# Nanobody design against an archaeal nucleotidyl transferase domain

The target is an archaeal polymerase nucleotidyl transferase domain-containing protein.

Target sequence: MSYKSELKAAALQRVNEYIDKLVDAGIKPRSVILFGSYAKDSFTEESDIDICVIAENLPEEESARRSLSSHLPHRGVQAISYFPHEFLELLEKLNVMVLEIVEYGLPVIDDSTFAKAKVILERLKSEGVVKPERDGWRVTKP

Starting nanobody, numbered sequentially along the chain: QVQLVESGGGLVQAGGSLRLSCAASGSISIILTMGWYRQAPGKQRELVAAIQKRQPTVYADSVKGRFTLSRDNAKNTVYLQMNSLKPEDTAVYYCNVITLGEYWGQGTQVTVSS

Modelled complex:
Amino acid sequence: MSYKSELKAAALQRVNEYIDKLVDAGIKPRSVILFGSYAKDSFTEESDIDICVIAENLPEEESARRSLSSHLPHRGVQAISYFPHEFLELLEKLNVMVLEIVEYGLPVIDDSTFAKAKVILERLKSEGVVKPERDGWRVTKP
Amino acid sequence: QVQLVESGGGLVQAGGSLRLSCAASGSISIILTMGWYRQAPGKQRELVAAIQKRQPTVYADSVKGRFTLSRDNAKNTVYLQMNSLKPEDTAVYYCNVITLGEYWGQGTQVTVSS
């Protein structure tokens, strides 16, 4: 097993553990999306695992949602969260973090919210509103 | 890497049944999600059913009550029991597996004749 394969297996185990932590804490996820360097296969030994959680029962304060892993910590995991409506609204507003999550994310759990987001992003790309680039996103107002 | 072996597709009369299976093998330590999508000619690929960690099984509204998804964790295999088949269920059915990547089967044709 290659060193990179060992890092992937360890990362997979941490994702598996974090899903258990979310559910054990009473969060009822609509979507759990792996994003960042592990989703883009650009990770190193020092990379954190980036997880996006979409759920209804999240803290009302935006700052708490954006730093979910400060409230539910797990070694090597960075977690950010959104309400379903909030996620889709931010996507329509071309929020760069949400664009990254939808373009490159792996939906480990999804009941429909991430799938809907994928459809929205494909429409925005086909209309020339956004274009992924090596170092970010190009936004072209219609 | 991960290999997916699909079976069980074919031609069936309306009202009939088919059972699809998908076995995942290869360099896998944990499988997080297994399920099925389908794509009819001229339509977008749509979710049919998925088993996800610590979640109720997800079914498309159009198949609820007629299709049942089950999983054999020891064999990394998922089964889609399709009952009361309708011509509208005609599509290529794709196995989908998520581990630390997303993997798709080659697709198996299901054709339901009236």

Structures and outcomes are all computed, with a model's score judging each change and nothing measured in a lab.

## Lys53His/Gly101Ser

What does Lys53His/Gly101Ser do to the starting design?

Prediction: The modelled interaction gets stronger, and this candidate becomes the baseline. In CDR2, Lys53 formed a salt bridge with target Asp20. Histidine hydrogen-bonds to it and to the Asn16 backbone, still touching Ile19, so its polar ring appears to suit this helix. Position 101 only grazes target Leu106 before and after. Neither change can be credited alone.

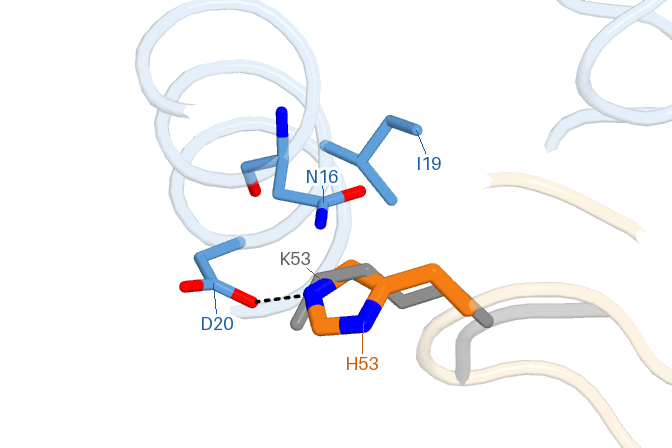
Lys53His beside target Asn16, Ile19 and Asp20, with the old side chain gray, the new one orange and target residues blue. Each close-up shows one of several predicted models, with close polar atoms joined by dashes; only those that persist from model to model count as bonds in the text.

## His53Arg/Val58Glu

How does His53Arg/Val58Glu compare with the baseline?

Prediction: It is far inferior by the score, with no reliable pose. Arginine may not reproduce histidine's hydrogen bonds, while glutamate puts a negative charge where Val58 touched target Asp111, possibly repelling it.

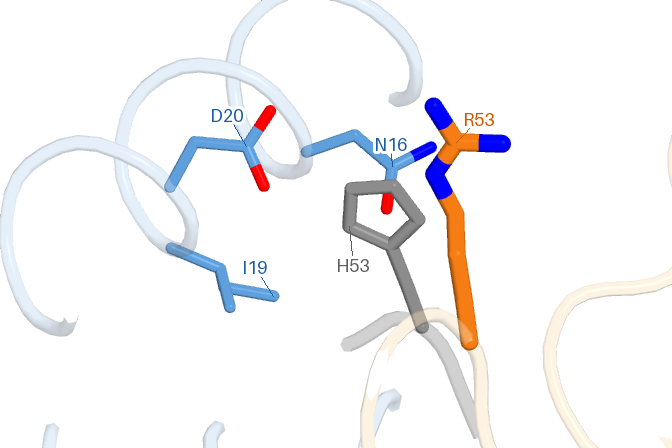
His53Arg with target Asn16, Ile19 and Asp20.

## Ser29Lys/His53Gln

What follows from Ser29Lys/His53Gln?

Prediction: A large predicted loss follows, and the placement becomes uncertain. Ser29 in CDR1 only brushed target Ala9 and Leu12. Glutamine can hydrogen-bond but lacks the ring that lay against target Asn16, Ile19 and Asp20. Either change could be responsible.

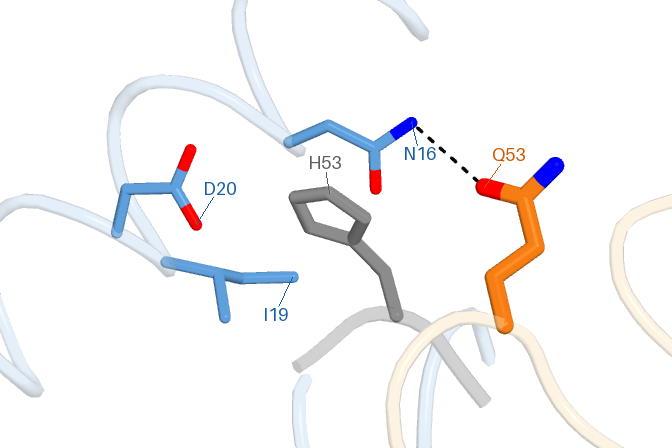
His53Gln with target Asn16, Ile19 and Asp20.

## Gln55Leu/Leu100Lys

How does Gln55Leu/Leu100Lys fare?

Prediction: This candidate is expected to be a much weaker binder and has no dependable pose. Gln55 rested on target Pro29 and Ile109. Leu100 in CDR3 sat among target Lys8, Ala11, Leu12 and Tyr38, where lysine might face both burial of its charge and repulsion from Lys8.

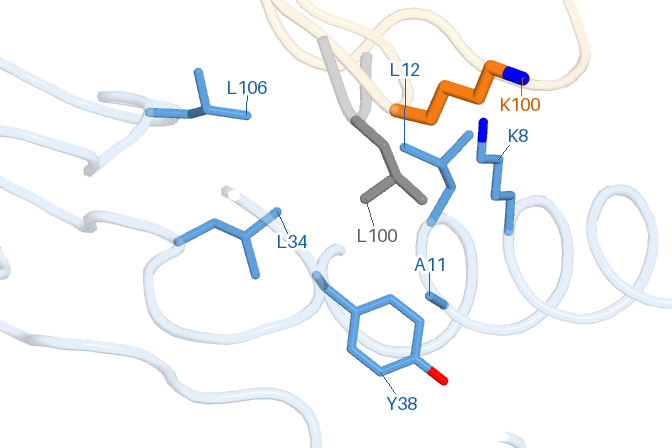
Leu100Lys overlaid on the baseline pose, near target Lys8, Leu12 and Tyr38.

## His53Lys/Gln55Leu/Leu100Asp

What is the effect of His53Lys/Gln55Leu/Leu100Asp?

Prediction: It is superior by the score and becomes the baseline. The pose shifts. Leu55 lies against target Ile109, Asp110 and Asp111, Asp100 keeps only Lys8, with a backbone hydrogen bond, and Lys53 has no lasting contact. The binder's framework residues Gln44 and Leu47 newly reach target Val119 and Ala115, perhaps offsetting lost packing on Leu12. Leucine is evidently acceptable at 55, which casts suspicion on Lys100 in the previous candidate.

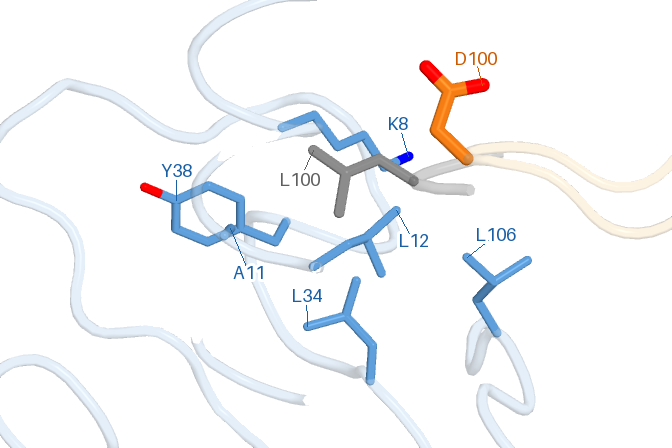
Leu100Asp with target Lys8, Leu12 and Tyr38.

## Leu32Glu/Arg54Asn/Val58Lys

Where does Leu32Glu/Arg54Asn/Val58Lys leave the interaction?

Prediction: The modelled interaction gets much weaker, and no clear pose emerges. Glutamate brings charge to Leu32's nonpolar contact with target Val108, a plausible penalty. Asparagine cannot keep Arg54's salt bridge to target Asp20. Lys58 might have complemented target Asp111, but no benefit is visible.

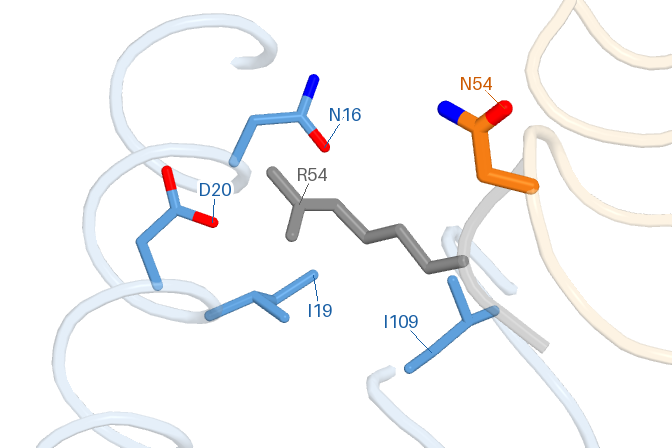
Arg54Asn overlaid on the baseline pose, near target Asn16, Ile19 and Asp20.

## Arg54Phe/Asp100Ile

How does the score respond to Arg54Phe/Asp100Ile?

Prediction: The result is a predicted gain, and both changes enter the baseline. Position 54 trades its bonds to target Asn16 and Asp20 for packing on Val23, Lys28 and Pro29. Where aspartate touched only target Lys8, Ile100 also reaches Ala11, Leu12, Val15 and Leu34.

The pose shifts again, giving up the new framework contacts and returning the binder's Ile30 and Leu32 to target Leu12. Better coverage of nonpolar surface is a likely explanation, though neither change is isolated.

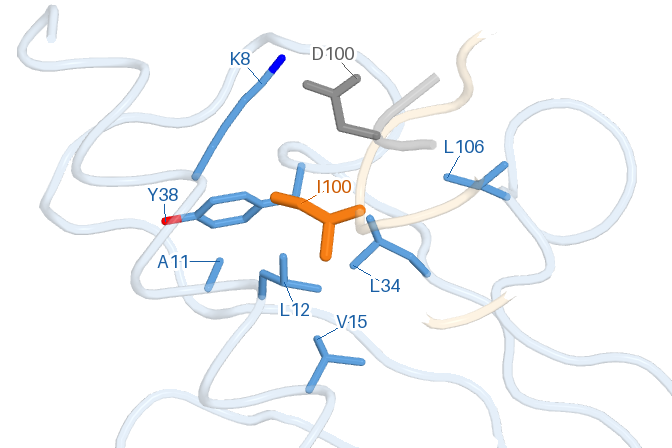
Asp100Ile with target Lys8, Ala11, Leu12, Val15 and Leu34.

## Leu32Tyr/Ile100Val

What happens with Leu32Tyr/Ile100Val?

Prediction: The score is far inferior and the docking uncertain. Leu32 fitted against target Leu12, Asn16 and Val108, where tyrosine's ring and hydroxyl may be hard to accommodate. Valine, one carbon smaller, could also loosen Ile100's packing.

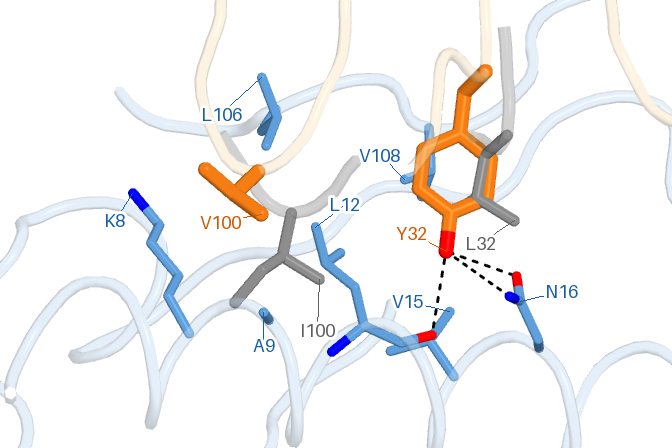
Leu32Tyr/Ile100Val with target Lys8, Leu12, Asn16 and Val108.

## Leu55Arg/Ile100Gln/Glu102Arg

What should be expected of Leu55Arg/Ile100Gln/Glu102Arg?

Prediction: A much weaker binder is expected, with no trustworthy pose. Leu55 touched target Arg30 as well as Ile109, Asp110 and Asp111, so arginine might meet a like charge despite the nearby acids. Gln100 makes a nonpolar contact polar, and Arg102 reverses the charge beside target Leu106.

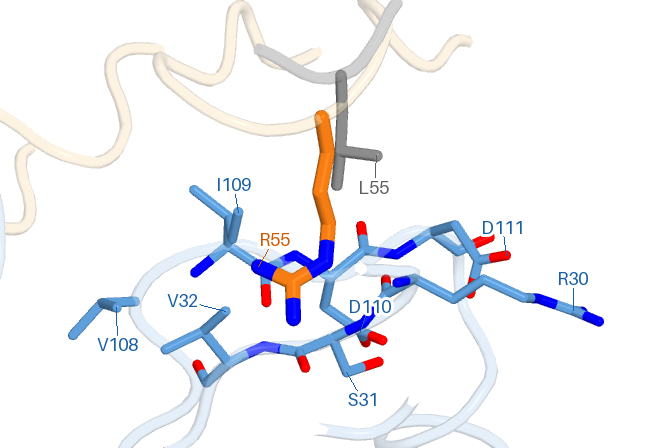
Leu55Arg overlaid on the baseline pose, near target Arg30, Ile109 and Asp110.

## Gln52Met/Ser101Tyr/Glu102Trp

How does Gln52Met/Ser101Tyr/Glu102Trp perform?

Prediction: It brings a large predicted loss and cannot be placed reliably. Gln52 touched target Ile109 and hydrogen-bonded to the Asp110 backbone, a bond methionine's side chain is unlikely to replace. Two bulky rings in CDR3 may also disturb Ser101's hydrogen bond to target Lys8 and Glu102's contact with Leu106.

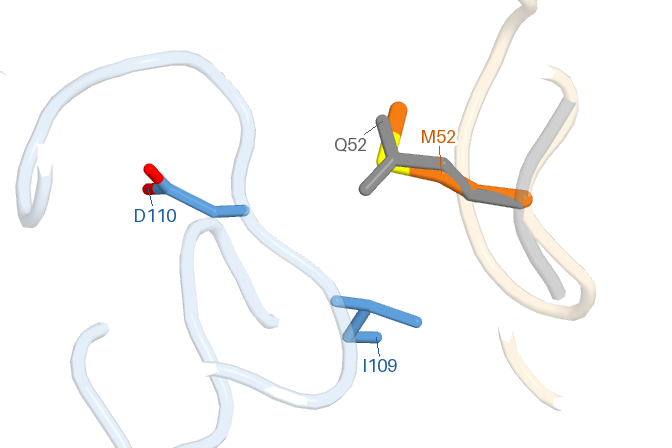
Gln52Met overlaid on the baseline pose, near target Ile109 and Asp110.

## Thr33Arg/Leu55Arg

What comes of Thr33Arg/Leu55Arg?

Prediction: The modelled interaction weakens sharply, leaving the pose unresolved. Thr33 hydrogen-bonded to the backbone of target Val108, and a much longer arginine may not fit that close to the strand. Arg55 again replaces the leucine on target Ile109.

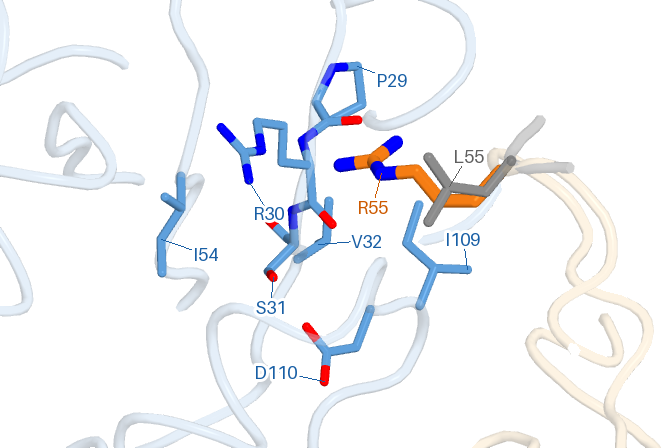
Leu55Arg overlaid on the baseline pose, near target Arg30, Ile109 and Asp110.

## Leu32Phe/Gln52His/Ile100Phe

How does Leu32Phe/Gln52His/Ile100Phe rank?

Prediction: By the score it is far inferior, and its orientation is uncertain. Rings replace the binder's contacts with target Val108, the Asp110 backbone and the patch around Leu34. Crowding or a lost hydrogen bond could be the cause.

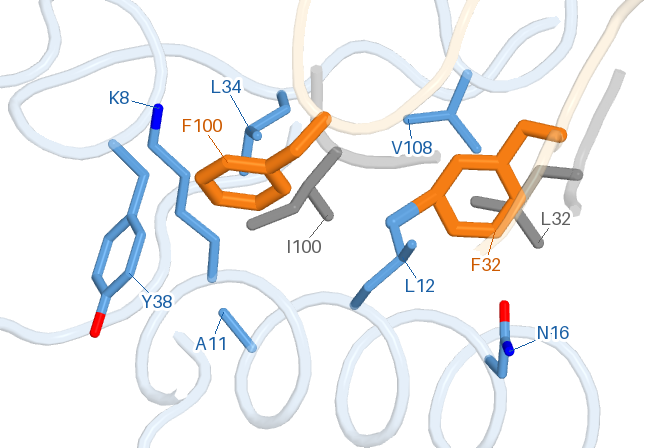
Leu32Phe/Ile100Phe with target Leu12, Leu34 and Val108.

## Leu32Phe/Phe54Arg

What is the outcome of Leu32Phe/Phe54Arg?

Prediction: The score is about level, so the baseline stays. Phe32 keeps leucine's contacts and adds target Val15 and Ile19. Arg54 leaves target Lys28 and Pro29 but restores the Asp20 salt bridge. The changes may be neutral or may cancel. Since phenylalanine can fit at 32, His52 and Phe100 are likelier causes of the previous loss.

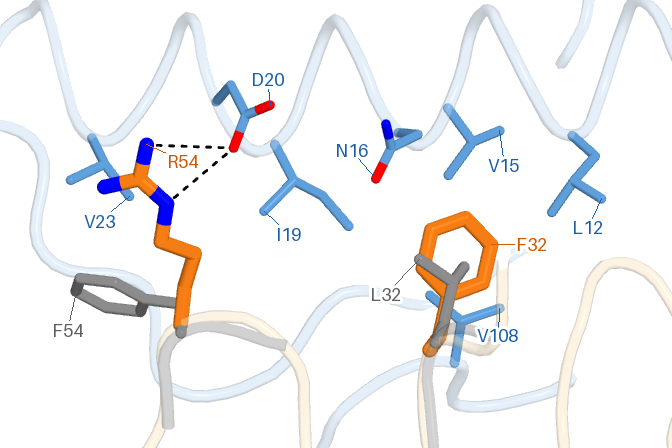
Leu32Phe/Phe54Arg with target Val15, Ile19, Asp20 and Val23.

## Phe54Tyr/Thr99Asn

What does Phe54Tyr/Thr99Asn do?

Prediction: This candidate is expected to be a weaker binder. Tyr54 hydrogen-bonds to target Asp20 and packs on Ile19 and Val23, leaving Lys28 and Pro29. Its neighbour Lys53 loses packing on target Asn16, while position 99 still touches Leu12. Arg54 made a similar move without a net loss, so the contacts do not settle the cause.

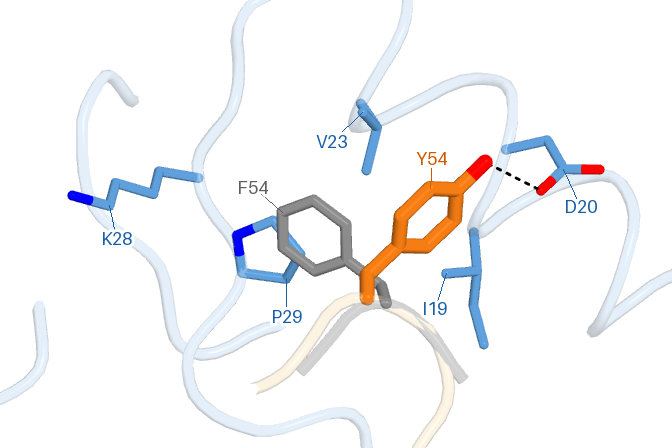
Phe54Tyr with target Asp20, Val23, Lys28 and Pro29.

## Ile30Val/Leu55Arg/Ile100Phe

How does Ile30Val/Leu55Arg/Ile100Phe compare?

Prediction: There is a large predicted loss, without a convincing pose. Valine shortens the side chain that lay along target Leu12, Gln13 and Asn16. Arg55 and Phe100 have each appeared in earlier losses, so Val30's role is unclear.

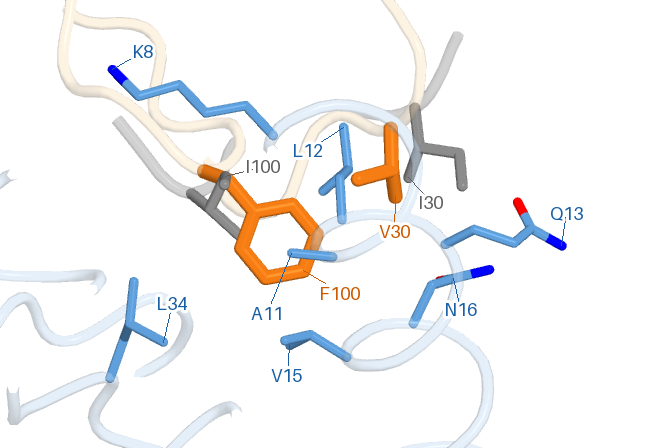
Ile30Val/Ile100Phe overlaid on the baseline pose, near target Leu12, Gln13 and Leu34.

## Leu32Tyr/Ile98Trp

What results from Leu32Tyr/Ile98Trp?

Prediction: The modelled interaction gets far weaker and lacks a reliable placement. Ile98 packed on target Leu106 and Val108, and Leu32 also touched Val108, so two large rings may compete for room. Given that Phe32 fitted, tyrosine's hydroxyl is another suspect.

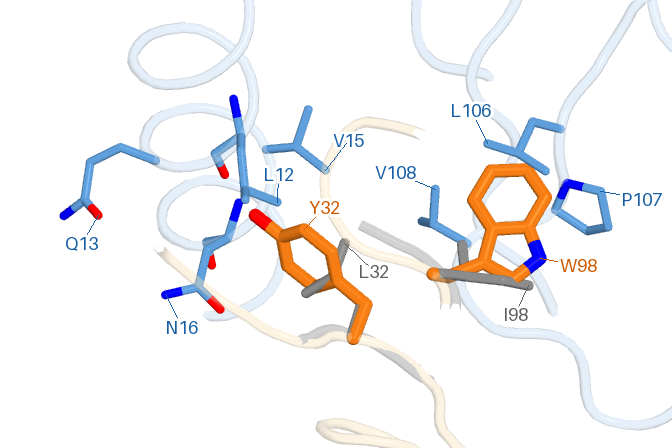
Leu32Tyr/Ile98Trp overlaid on the baseline pose, near target Leu12, Leu106 and Val108.

## Ser27Pro/Ile30Tyr

How does Ser27Pro/Ile30Tyr turn out?

Prediction: It scores as far inferior, with its pose in doubt. Ser27 only skimmed target Met1, but proline could reshape CDR1. Tyrosine may also be too large for Ile30's place against target Leu12, Gln13 and Asn16.

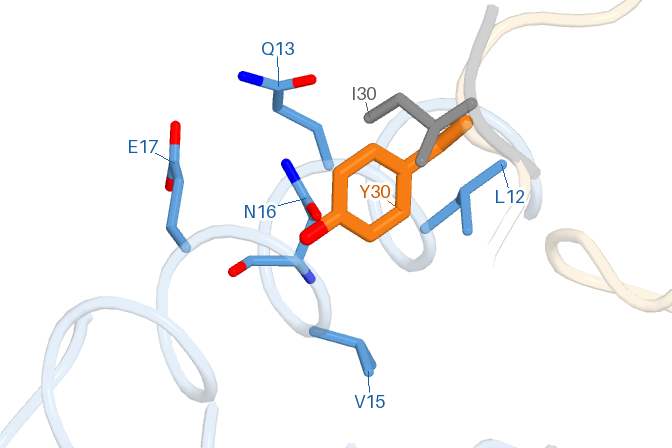
Ile30Tyr overlaid on the baseline pose, near target Leu12, Gln13 and Asn16.

## The resulting design

The best design is the baseline set by Arg54Phe/Asp100Ile. It has a confidently modelled interface and is predicted to bind far more strongly than the start, from which it differs by Arg54Phe/Gln55Leu/Leu100Ile/Gly101Ser.

Final sequence: QVQLVESGGGLVQAGGSLRLSCAASGSISIILTMGWYRQAPGKQRELVAAIQKFLPTVYADSVKGRFTLSRDNAKNTVYLQMNSLKPEDTAVYYCNVITISEYWGQGTQVTVSS

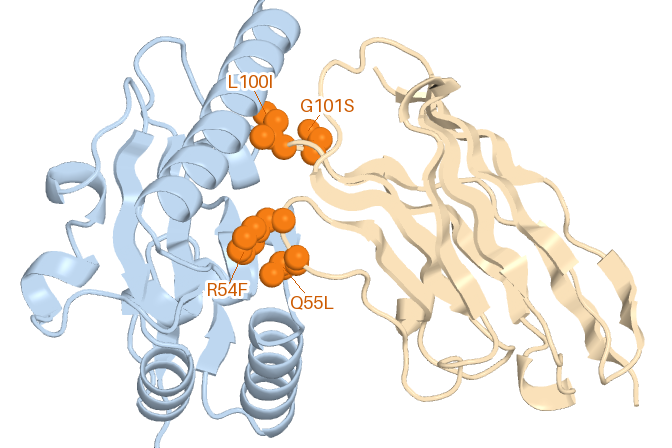
The final complex, with the target pale blue, the binder pale orange and side chains that differ from the start as orange spheres.

## What this target wants

The predictions favor nonpolar packing on the target's helix around Leu12 and its strand around Val108. That means aliphatic side chains at binder positions 30, 32, 98 and 100, although phenylalanine can fit at 32 and aspartate was accepted at 100 in a shifted pose. Phe54 covers target Val23 and Pro29, with arginine a possible alternative, and Leu55 covers Ile109.

They also favor keeping the polar anchors: binder Thr33 and Gln52 to the target backbone at Val108 and Asp110, Lys53 (histidine in an earlier baseline) to Asn16 and Asp20, and Ser101 to Lys8.

The main things to avoid in the binder are arginine at 55, tyrosine at 32 and phenylalanine at 100, each recurring in large predicted losses. Lysine at 100 and large rings at 30 or 98 are also suspect. None was changed alone, so these cautions remain inferences.